Interviewer: What is the target, and where is the site?

Designer: It is a CHAD domain-containing protein from Cyanophyceae, possibly a single domain of it. The site is a helical surface mixing charged, polar and hydrophobic side chains. The binder is a nanobody.

Interviewer: Here is the target sequence: MLRRNVQLMQPLLAEFRAACVELGLKLPASTPQIDRQVAQILTARGRLAKLHRQIQRYLIREMPPPMRQQLHTLLHSTSDLLQLADSLVFLAEEYPLDPEGSIACSRRLHLHKINVLAQMQRSLPLAIDTNAIGS

And the starting nanobody: DVQLVESGGGLVQAGGSLGLSCAASGTTSNVLSMGWYRQAPGKQREMVATSYGRRIKIYADSAKGRFTISRDNAKNTVYLQMNSLKPEDTAVYYCNYEKKEPNGLYDDYWGQGTQVTVSS

Computed backbone of the complex, before any changes:
Amino acid sequence: MLRRNVQLMQPLLAEFRAACVELGLKLPASTPQIDRQVAQILTARGRLAKLHRQIQRYLIREMPPPMRQQLHTLLHSTSDLLQLADSLVFLAEEYPLDPEGSIACSRRLHLHKINVLAQMQRSLPLAIDTNAIGS
Amino acid sequence: DVQLVESGGGLVQAGGSLGLSCAASGTTSNVLSMGWYRQAPGKQREMVATSYGRRIKIYADSAKGRFTISRDNAKNTVYLQMNSLKPEDTAVYYCNYEKKEPNGLYDDYWGQGTQVTVSS
């Protein structure tokens, strides 16, 4: 009986999924253009950071406990992705800028895309399962 | 808590140069980025330059080749050197720090702003 959580969460989830697409799916799978890949990660990271702060502002307000629980779950998801993005960029900064370093960084970017997809898949139940499960 | 103080703004003629600085006080561990934004009257605040991580610097197209961001981590200070200034650079300039807090949250902090006016 908490379908209002779906309505209130939908814009936030849409932005989260859009940022995940930029963070993972739009990056080249393997490429020697490290500077371009980092710039794309930082663009998606900017969207996630904005969303993260928006959720924090919502959590200051009074709200039903099921909606507060969904917002906390999404907040933690944005925090995990921010940490993933930061870790990937900092790893890229550690690799030398020769061909072997660039190849190693590209392989880590591929693993990064797999992790982003996993986080996006974990977010799918937030709008649906709370109403069905009776959290 | 982080407190930011900008300095270095002022009036300068077109073609001139101006250096901004922003000093942070309070708890400055785990700062992820330090940057400069500007807001001209009637416009939205826009990024000018950002220093992220160890060596990444990002510039708006309007700033490339004229502005240089730098940071001194020992002093928790970020700088913006502005050269070849144009009247369209007139704005209030804000510094911004992004920090990961111990509770895992990501917060940003803003200074009060410093006015830069470029006369023709």
């Amino acid at each position: 009986m908490l379908r209002r959580n779906v309505q209130l969460m939908q814009p936030l989830l849409a932005e989260f999924r859009a940022a995940c697409v930029e963070l993972g799916l739009k990056l080249p799978a393997s490429t020697p253009q490290i500077d371009r890949q980092v710039a794309q990660i930082l663009t998606a990271r900017g969207r996630l950071a904005k969303l993260h702060r928006q959720i924090q502002r919502y959590l200051i307000r009074e709200m039903p406990p099921p909606m507060r629980q969904q917002l906390h779950t999404l907040l933690h998801s944005t925090s995990d992705l921010l940490q993933l993005a930061d870790s990937l960029v900092f790893l890229a900064e550690e690799y030398p800028l020769d061909p072997e370093g660039s190849i190693a960084c590209s392989r880590r970017l591929h693993l990064h895309k797999i992790n982003v997809l996993a986080q996006m898949q974990r977010s799918l139940p937030l709008a649906i399962d709370t109403n069905a499960i009776g959290s | 808590d982080v407190q930011l103080v900008e300095s270095g703004g002022g009036l300068v003629q077109a073609g001139g140069s101006l250096g901004l600085s922003c000093a942070a006080s309070g708890t400055t561990s785990n700062v992820l980025s330090m940057g400069w934004y500007r807001q001209a009257p009637g416009k939205q605040r826009e990024m000018v330059a950002t220093s992220y991580g160890r060596r990444i610097k990002i510039y708006a197209d309007s700033a490339k080749g004229r502005f240089t961001i730098s940071r001194d981590n020992a002093k928790n200070t970020v700088y913006l050197q502005m050269n070849s200034l144009k009247p369209e650079d007139t704005a209030v300039y804000y510094c911004n720090y992004e920090k990961k807090e111990p509770n895992g949250l990501y917060d940003d902090y803003w200074g009060q702003g410093t006015q830069v006016t470029v006369s023709s």

How should we read the results?

Designer: Structures and outcomes alike are computed rather than measured, so every binding effect is a prediction. Numbering runs sequentially along each chain, following no antibody scheme. Each variant changes the nanobody and is compared with the working design, the best so far.

Interviewer: What happens with L105M and Y106W in CDR3?

Designer: The predicted effect is strongly negative. Leu105 originally rests against target Gln56 and Leu75, while Tyr106 fits among target His52, Ser79 and Leu82. The variant has no reliable placement. Tryptophan may be too bulky, but the two changes cannot be separated.

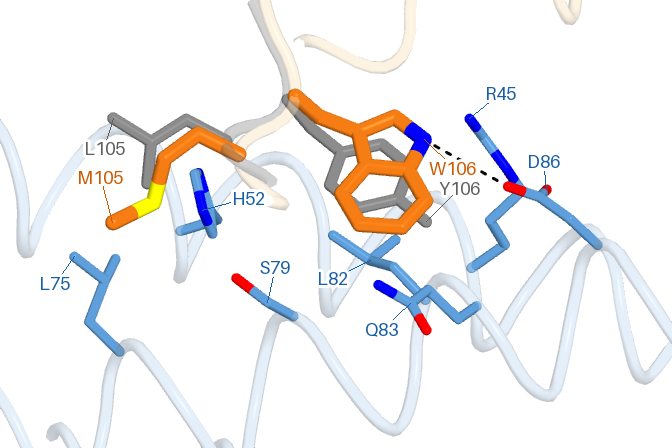
L105M and Y106W near target His52, Leu75 and Leu82, with old side chains gray, new ones orange and target residues blue. In every panel, a dashed line is a polar contact in that particular model; the text goes by what most predictions agree on, which may be fewer bonds.

Interviewer: And G104S, next door?

Designer: It is expected to hurt badly. The backbone of Gly104 hydrogen-bonds to target Ser79, and with serine no convincing complex emerges. The loop may need glycine's small size or unusual backbone angles.

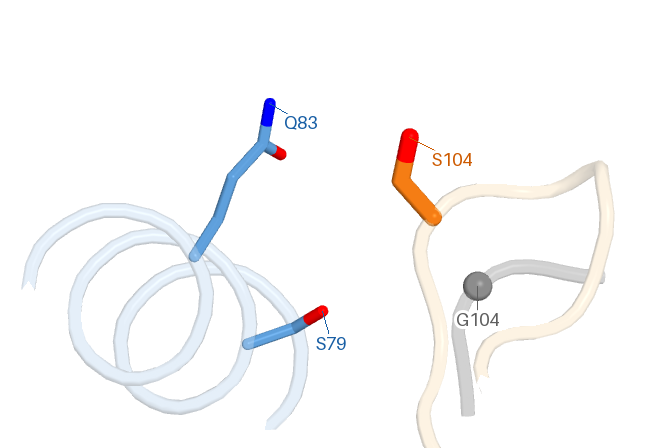
G104S beside target Ser79 and Gln83.

Interviewer: What about L105G?

Designer: That is predicted to be highly deleterious. It removes the side chain lying against target Gln56 and Leu75, and the nanobody's position becomes uncertain. Lost hydrophobic contact and a floppier loop are both plausible causes.

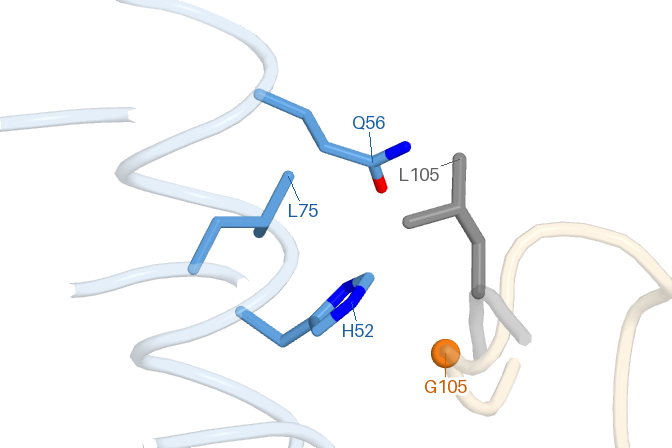
L105G with target His52, Gln56 and Leu75.

Interviewer: In CDR2, how does R55P fare?

Designer: The predicted effect is sharply negative. Arg55 hydrogen-bonds through its backbone to target Glu93, whereas the variant cannot be placed with confidence. Proline lacks an amide hydrogen and constrains the backbone, either of which could disrupt that arrangement.

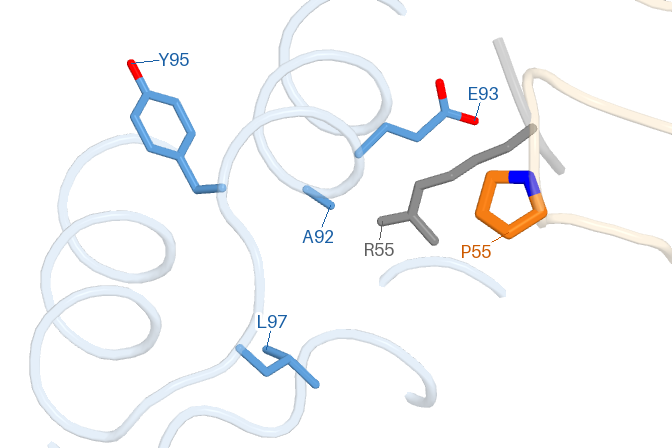
R55P near target Glu93, Tyr95 and Leu97.

Interviewer: Back in CDR3, what does D107N do?

Designer: It is expected to help, and it enters the working design. Asp107 hydrogen-bonds to target Gln56, while Asn107 only grazes it. The change removes a negative charge, but the contacts do not explain the gain.

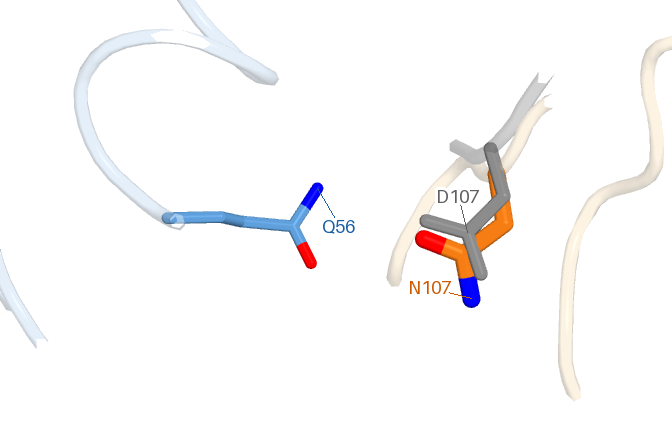
D107N beside target Gln56.

Interviewer: How about L105Y with Y106F?

Designer: The pair is predicted to be deleterious. Tyr105 still meets target Leu75. Phe106 keeps the ring's packing but gives up hydrogen bonds to target Gln56, Gln83 and Asp86, and binder Leu32 also loses touch with Asp86. Either change could be responsible, and neither is kept.

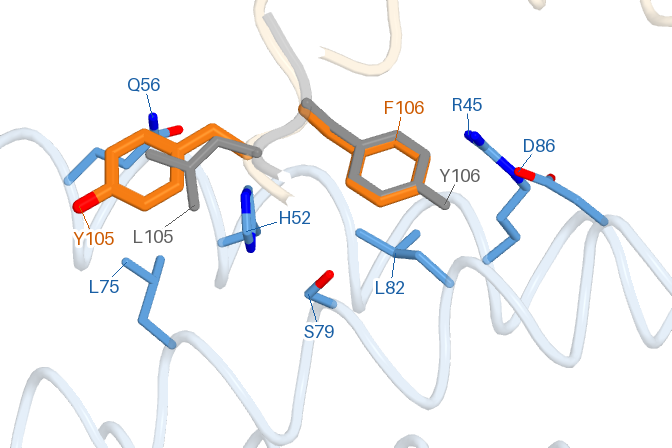
L105Y and Y106F among target His52, Gln56, Leu75 and Asp86.

Interviewer: And I56T with K99Q?

Designer: The predicted effect is positive, so both carry forward. In CDR2, Ile56 leans on target Leu42, whereas Thr56 hydrogen-bonds to target Glu93 through both backbone and side chain. Position 99 in CDR3 has no consistent target contact either way. A hydroxyl suits a carboxylate partner, though threonine's contribution is not isolated.

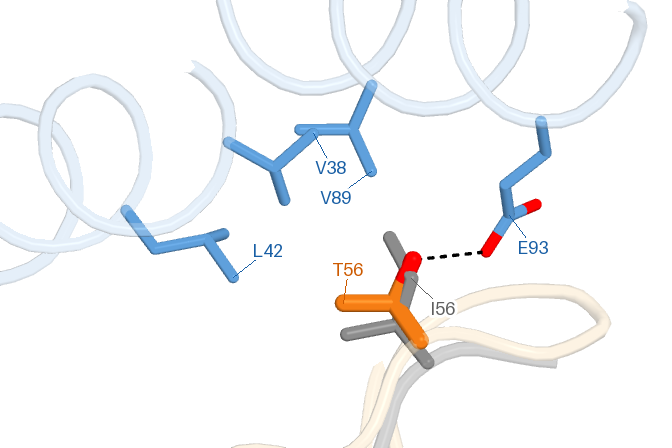
I56T with target Leu42, Val89 and Glu93.

Interviewer: What does E98D do in CDR3?

Designer: It is predicted to be neutral. The shorter acid still forms the salt bridge to target Arg45, which apparently suffices, even though binder Tyr52 loses contact with target Phe90 and binder Arg54 drops a hydrogen bond to target Glu93. Glu98 stays.

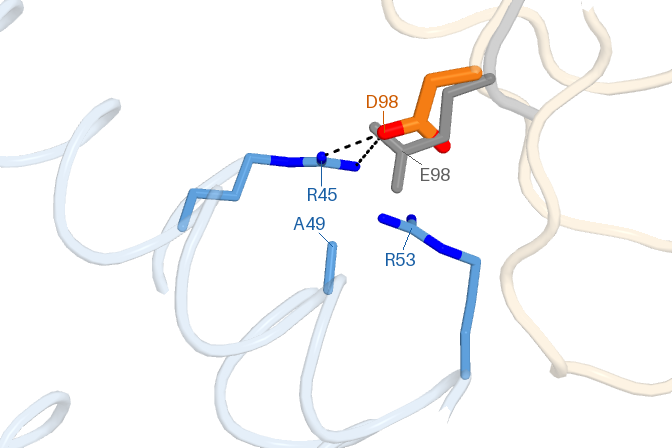
E98D near target Arg45, Ala49 and Arg53.

Interviewer: And K100R, in the same loop?

Designer: It is expected neither to help nor to hurt. Lys100 hydrogen-bonds to target Gln83, and arginine merely brushes it, suggesting that this bond is not decisive. The working design keeps lysine.

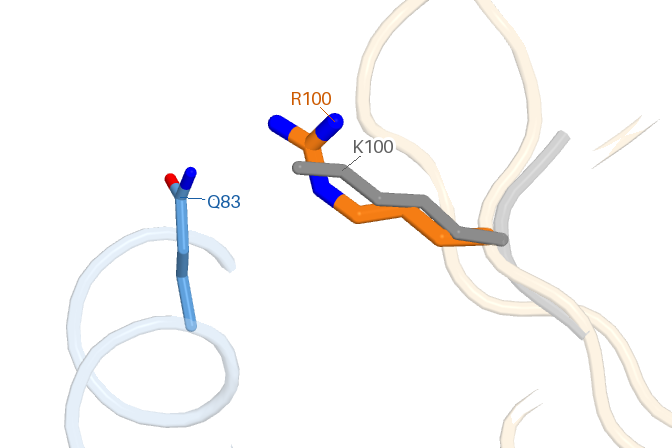
K100R beside target Gln83.

Interviewer: What about E98I?

Designer: This change is expected to hurt severely. Isoleucine cannot replace the salt bridge from Glu98 to target Arg45, and the model finds no dependable binding position. Since aspartate is tolerated, charge seems to matter more here than length.

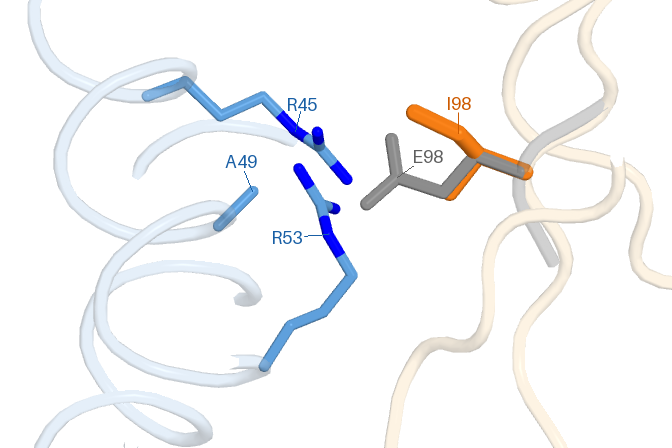
E98I laid onto the earlier design's pose, with target Arg45, Ala49 and Arg53.

Interviewer: How does Y52F in CDR2 compare?

Designer: The predicted effect is neutral, and Tyr52 stays. Removing the hydroxyl costs hydrogen bonds to target Arg45 and Asp86, but the ring still lies against both, and against target Leu42, Val89 and Phe90. The ring therefore appears to matter more than its hydroxyl.

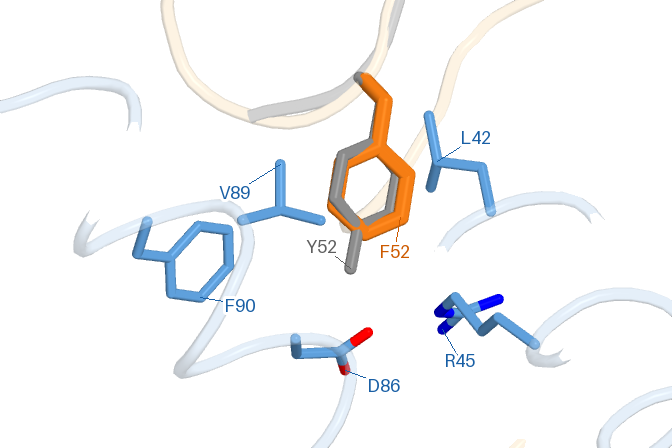
Y52F among target Leu42, Arg45, Asp86, Val89 and Phe90.

Interviewer: What about L32R in CDR1, together with I58L in CDR2?

Designer: They are predicted to be beneficial, and both join the working design. Leu32 simply touches target Asp86, while Arg32 adds a salt bridge to it and a hydrogen bond to target Gln83. Position 58 contacts target Leu42 either way. Elsewhere, binder Arg54 gains contact with target Phe90 and a salt bridge to target Glu94, while binder Tyr52 loses its hydrogen bonds. Better charge pairing is a plausible explanation, though the result belongs to both changes.

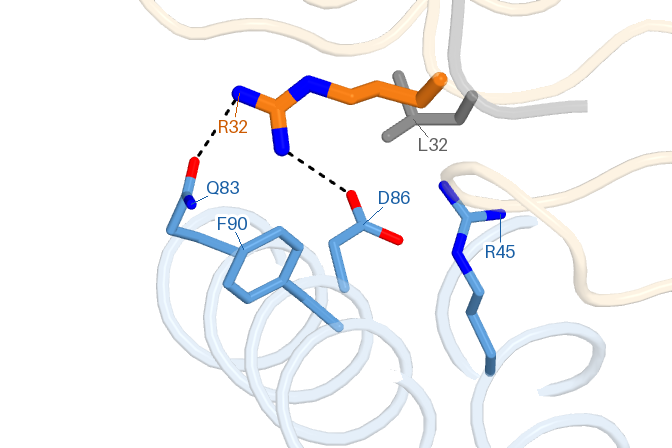
L32R near target Arg45, Gln83, Asp86 and Phe90.

Interviewer: And R32L combined with R54S?

Designer: That combination is expected to hurt. Leu32 loses the polar links to target Gln83 and Asp86. Ser54 hydrogen-bonds to target Glu93 but no longer reaches target Phe90 or Glu94. Binder Tyr52 recovers its hydrogen bonds, which apparently cannot make up for the lost salt bridges. Both arginines stay.

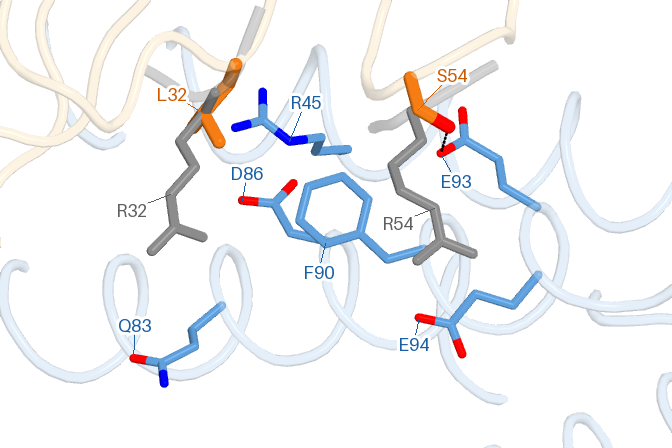
R32L and R54S with target Gln83, Asp86, Glu93 and Glu94.

Interviewer: What happens with R32M and E98N?

Designer: The predicted effect is strongly negative. Met32 sits against target Asp86 and Phe90, and Asn98 hydrogen-bonds to target Arg45, so each position trades a salt bridge for an uncharged side chain's contact. CDR3 also loses backbone hydrogen bonds to target Ser79 and Gln56. This fits a need for complementary charges, without showing which change costs more.

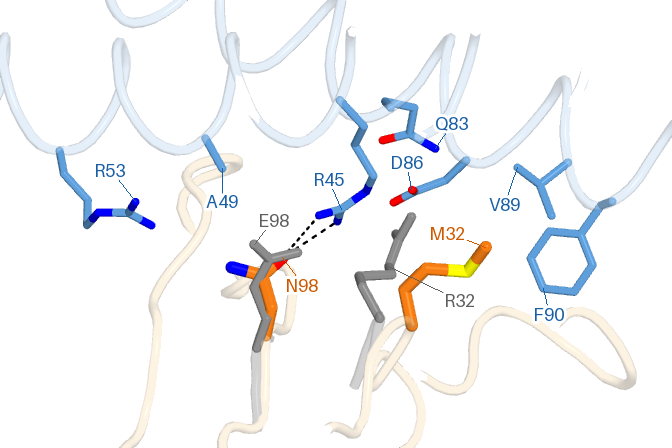
R32M and E98N near target Arg45, Asp86 and Phe90.

Interviewer: How about N107R?

Designer: It is predicted to be neutral. Asn107 skims target Gln56, and Arg107 makes similarly faint contact with target Arg53, so the position seems peripheral. Some contacts elsewhere disappear without evident cost, including the hydrogen bond from binder Arg32 to target Gln83. Asparagine is retained.

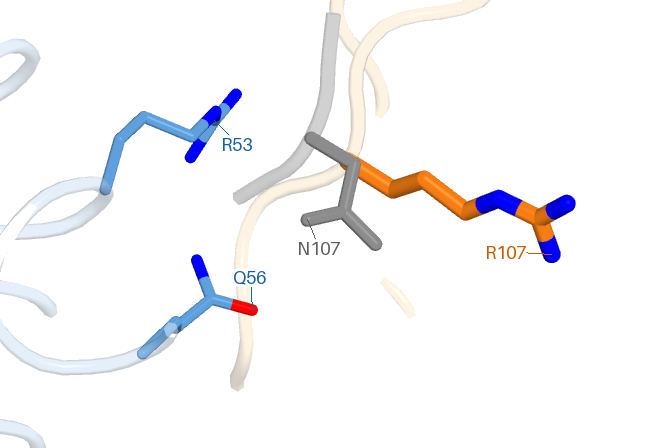
N107R beside target Arg53 and Gln56.

Interviewer: And R32I with K100R?

Designer: Together they are predicted to be deleterious and are not kept. Ile32 hardly reaches target Arg45 and Asp86, and the salt bridge to Asp86 is gone. Arg100 preserves lysine's hydrogen bond to target Gln83. Because K100R alone is neutral in an earlier background, losing Arg32 is the likelier cause.

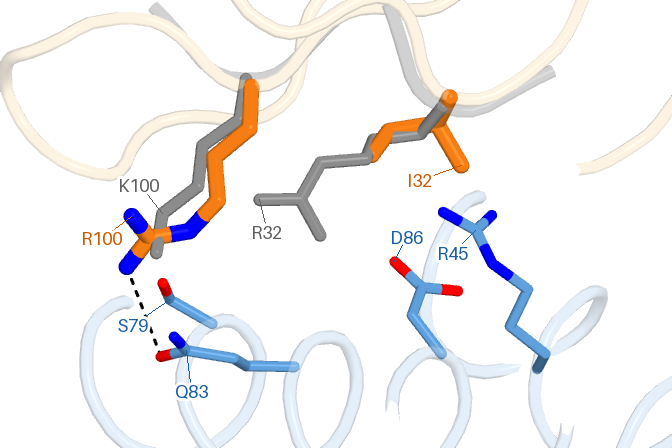
R32I and K100R with target Arg45, Gln83 and Asp86.

Interviewer: What does Y106F do by itself?

Designer: It is expected to help, and it is carried forward. Phe106 gives up tyrosine's hydrogen bonds to target Gln83 and Asp86, but keeps the backbone bonds to target His52 and Gln56 and nestles against target Ser79 as well as Leu82. Perhaps the hydroxyl's bonds do not repay the cost of taking it out of water. This points to L105Y as the liability in the earlier pairing, although the background differs.

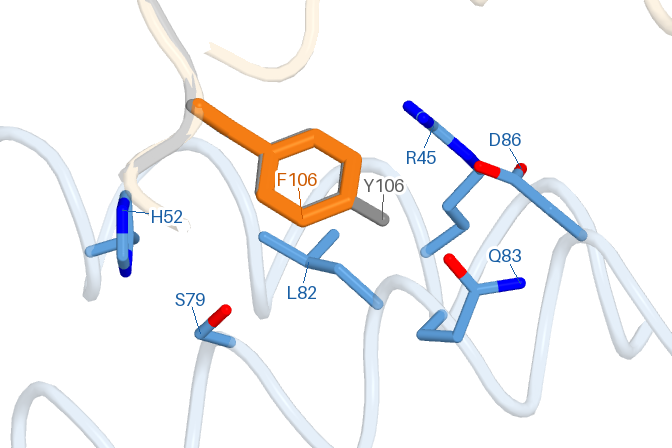
Y106F among target His52, Ser79, Leu82, Gln83 and Asp86.

Interviewer: Which design comes out best overall?

Designer: The one carrying L32R, I56T, I58L, K99Q, Y106F and D107N. Relative to the start, the predicted effect is strongly positive, and the interface is modelled with confidence. Its sequence is: DVQLVESGGGLVQAGGSLGLSCAASGTTSNVRSMGWYRQAPGKQREMVATSYGRRTKLYADSAKGRFTISRDNAKNTVYLQMNSLKPEDTAVYYCNYEQKEPNGLFNDYWGQGTQVTVSS

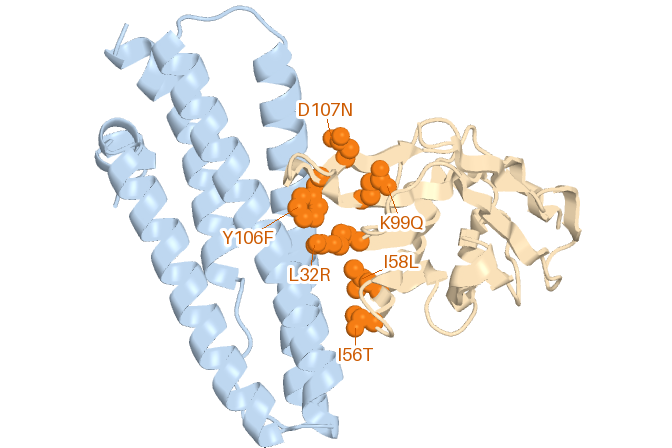
The whole final complex, with the target pale blue, the binder pale orange and side chains that differ from the start as orange spheres.

Interviewer: So what does this target want from a binder?

Designer: The predictions favor complementary charges: an acid at binder position 98 facing target Arg45, arginine at 32 facing target Asp86, and probably arginine at 54 facing target Glu93 and Glu94. Binder Asp108 also pairs with target Arg53, though no variant tests it.

In CDR3, they favor glycine at 104, leucine at 105 against target Leu75, phenylalanine at 106 against target Ser79 and Leu82, and asparagine or arginine over aspartate at 107. In CDR2, either tyrosine or phenylalanine serves at 52, and the backbone from 54 to 56 holds target Glu93, possibly aided by threonine at 56.

They argue against proline at 55, serine at 104, stripping the side chain from 105, or putting methionine and tryptophan together at 105 and 106. They also disfavor trading the charges at 32 and 98 for hydrophobic side chains.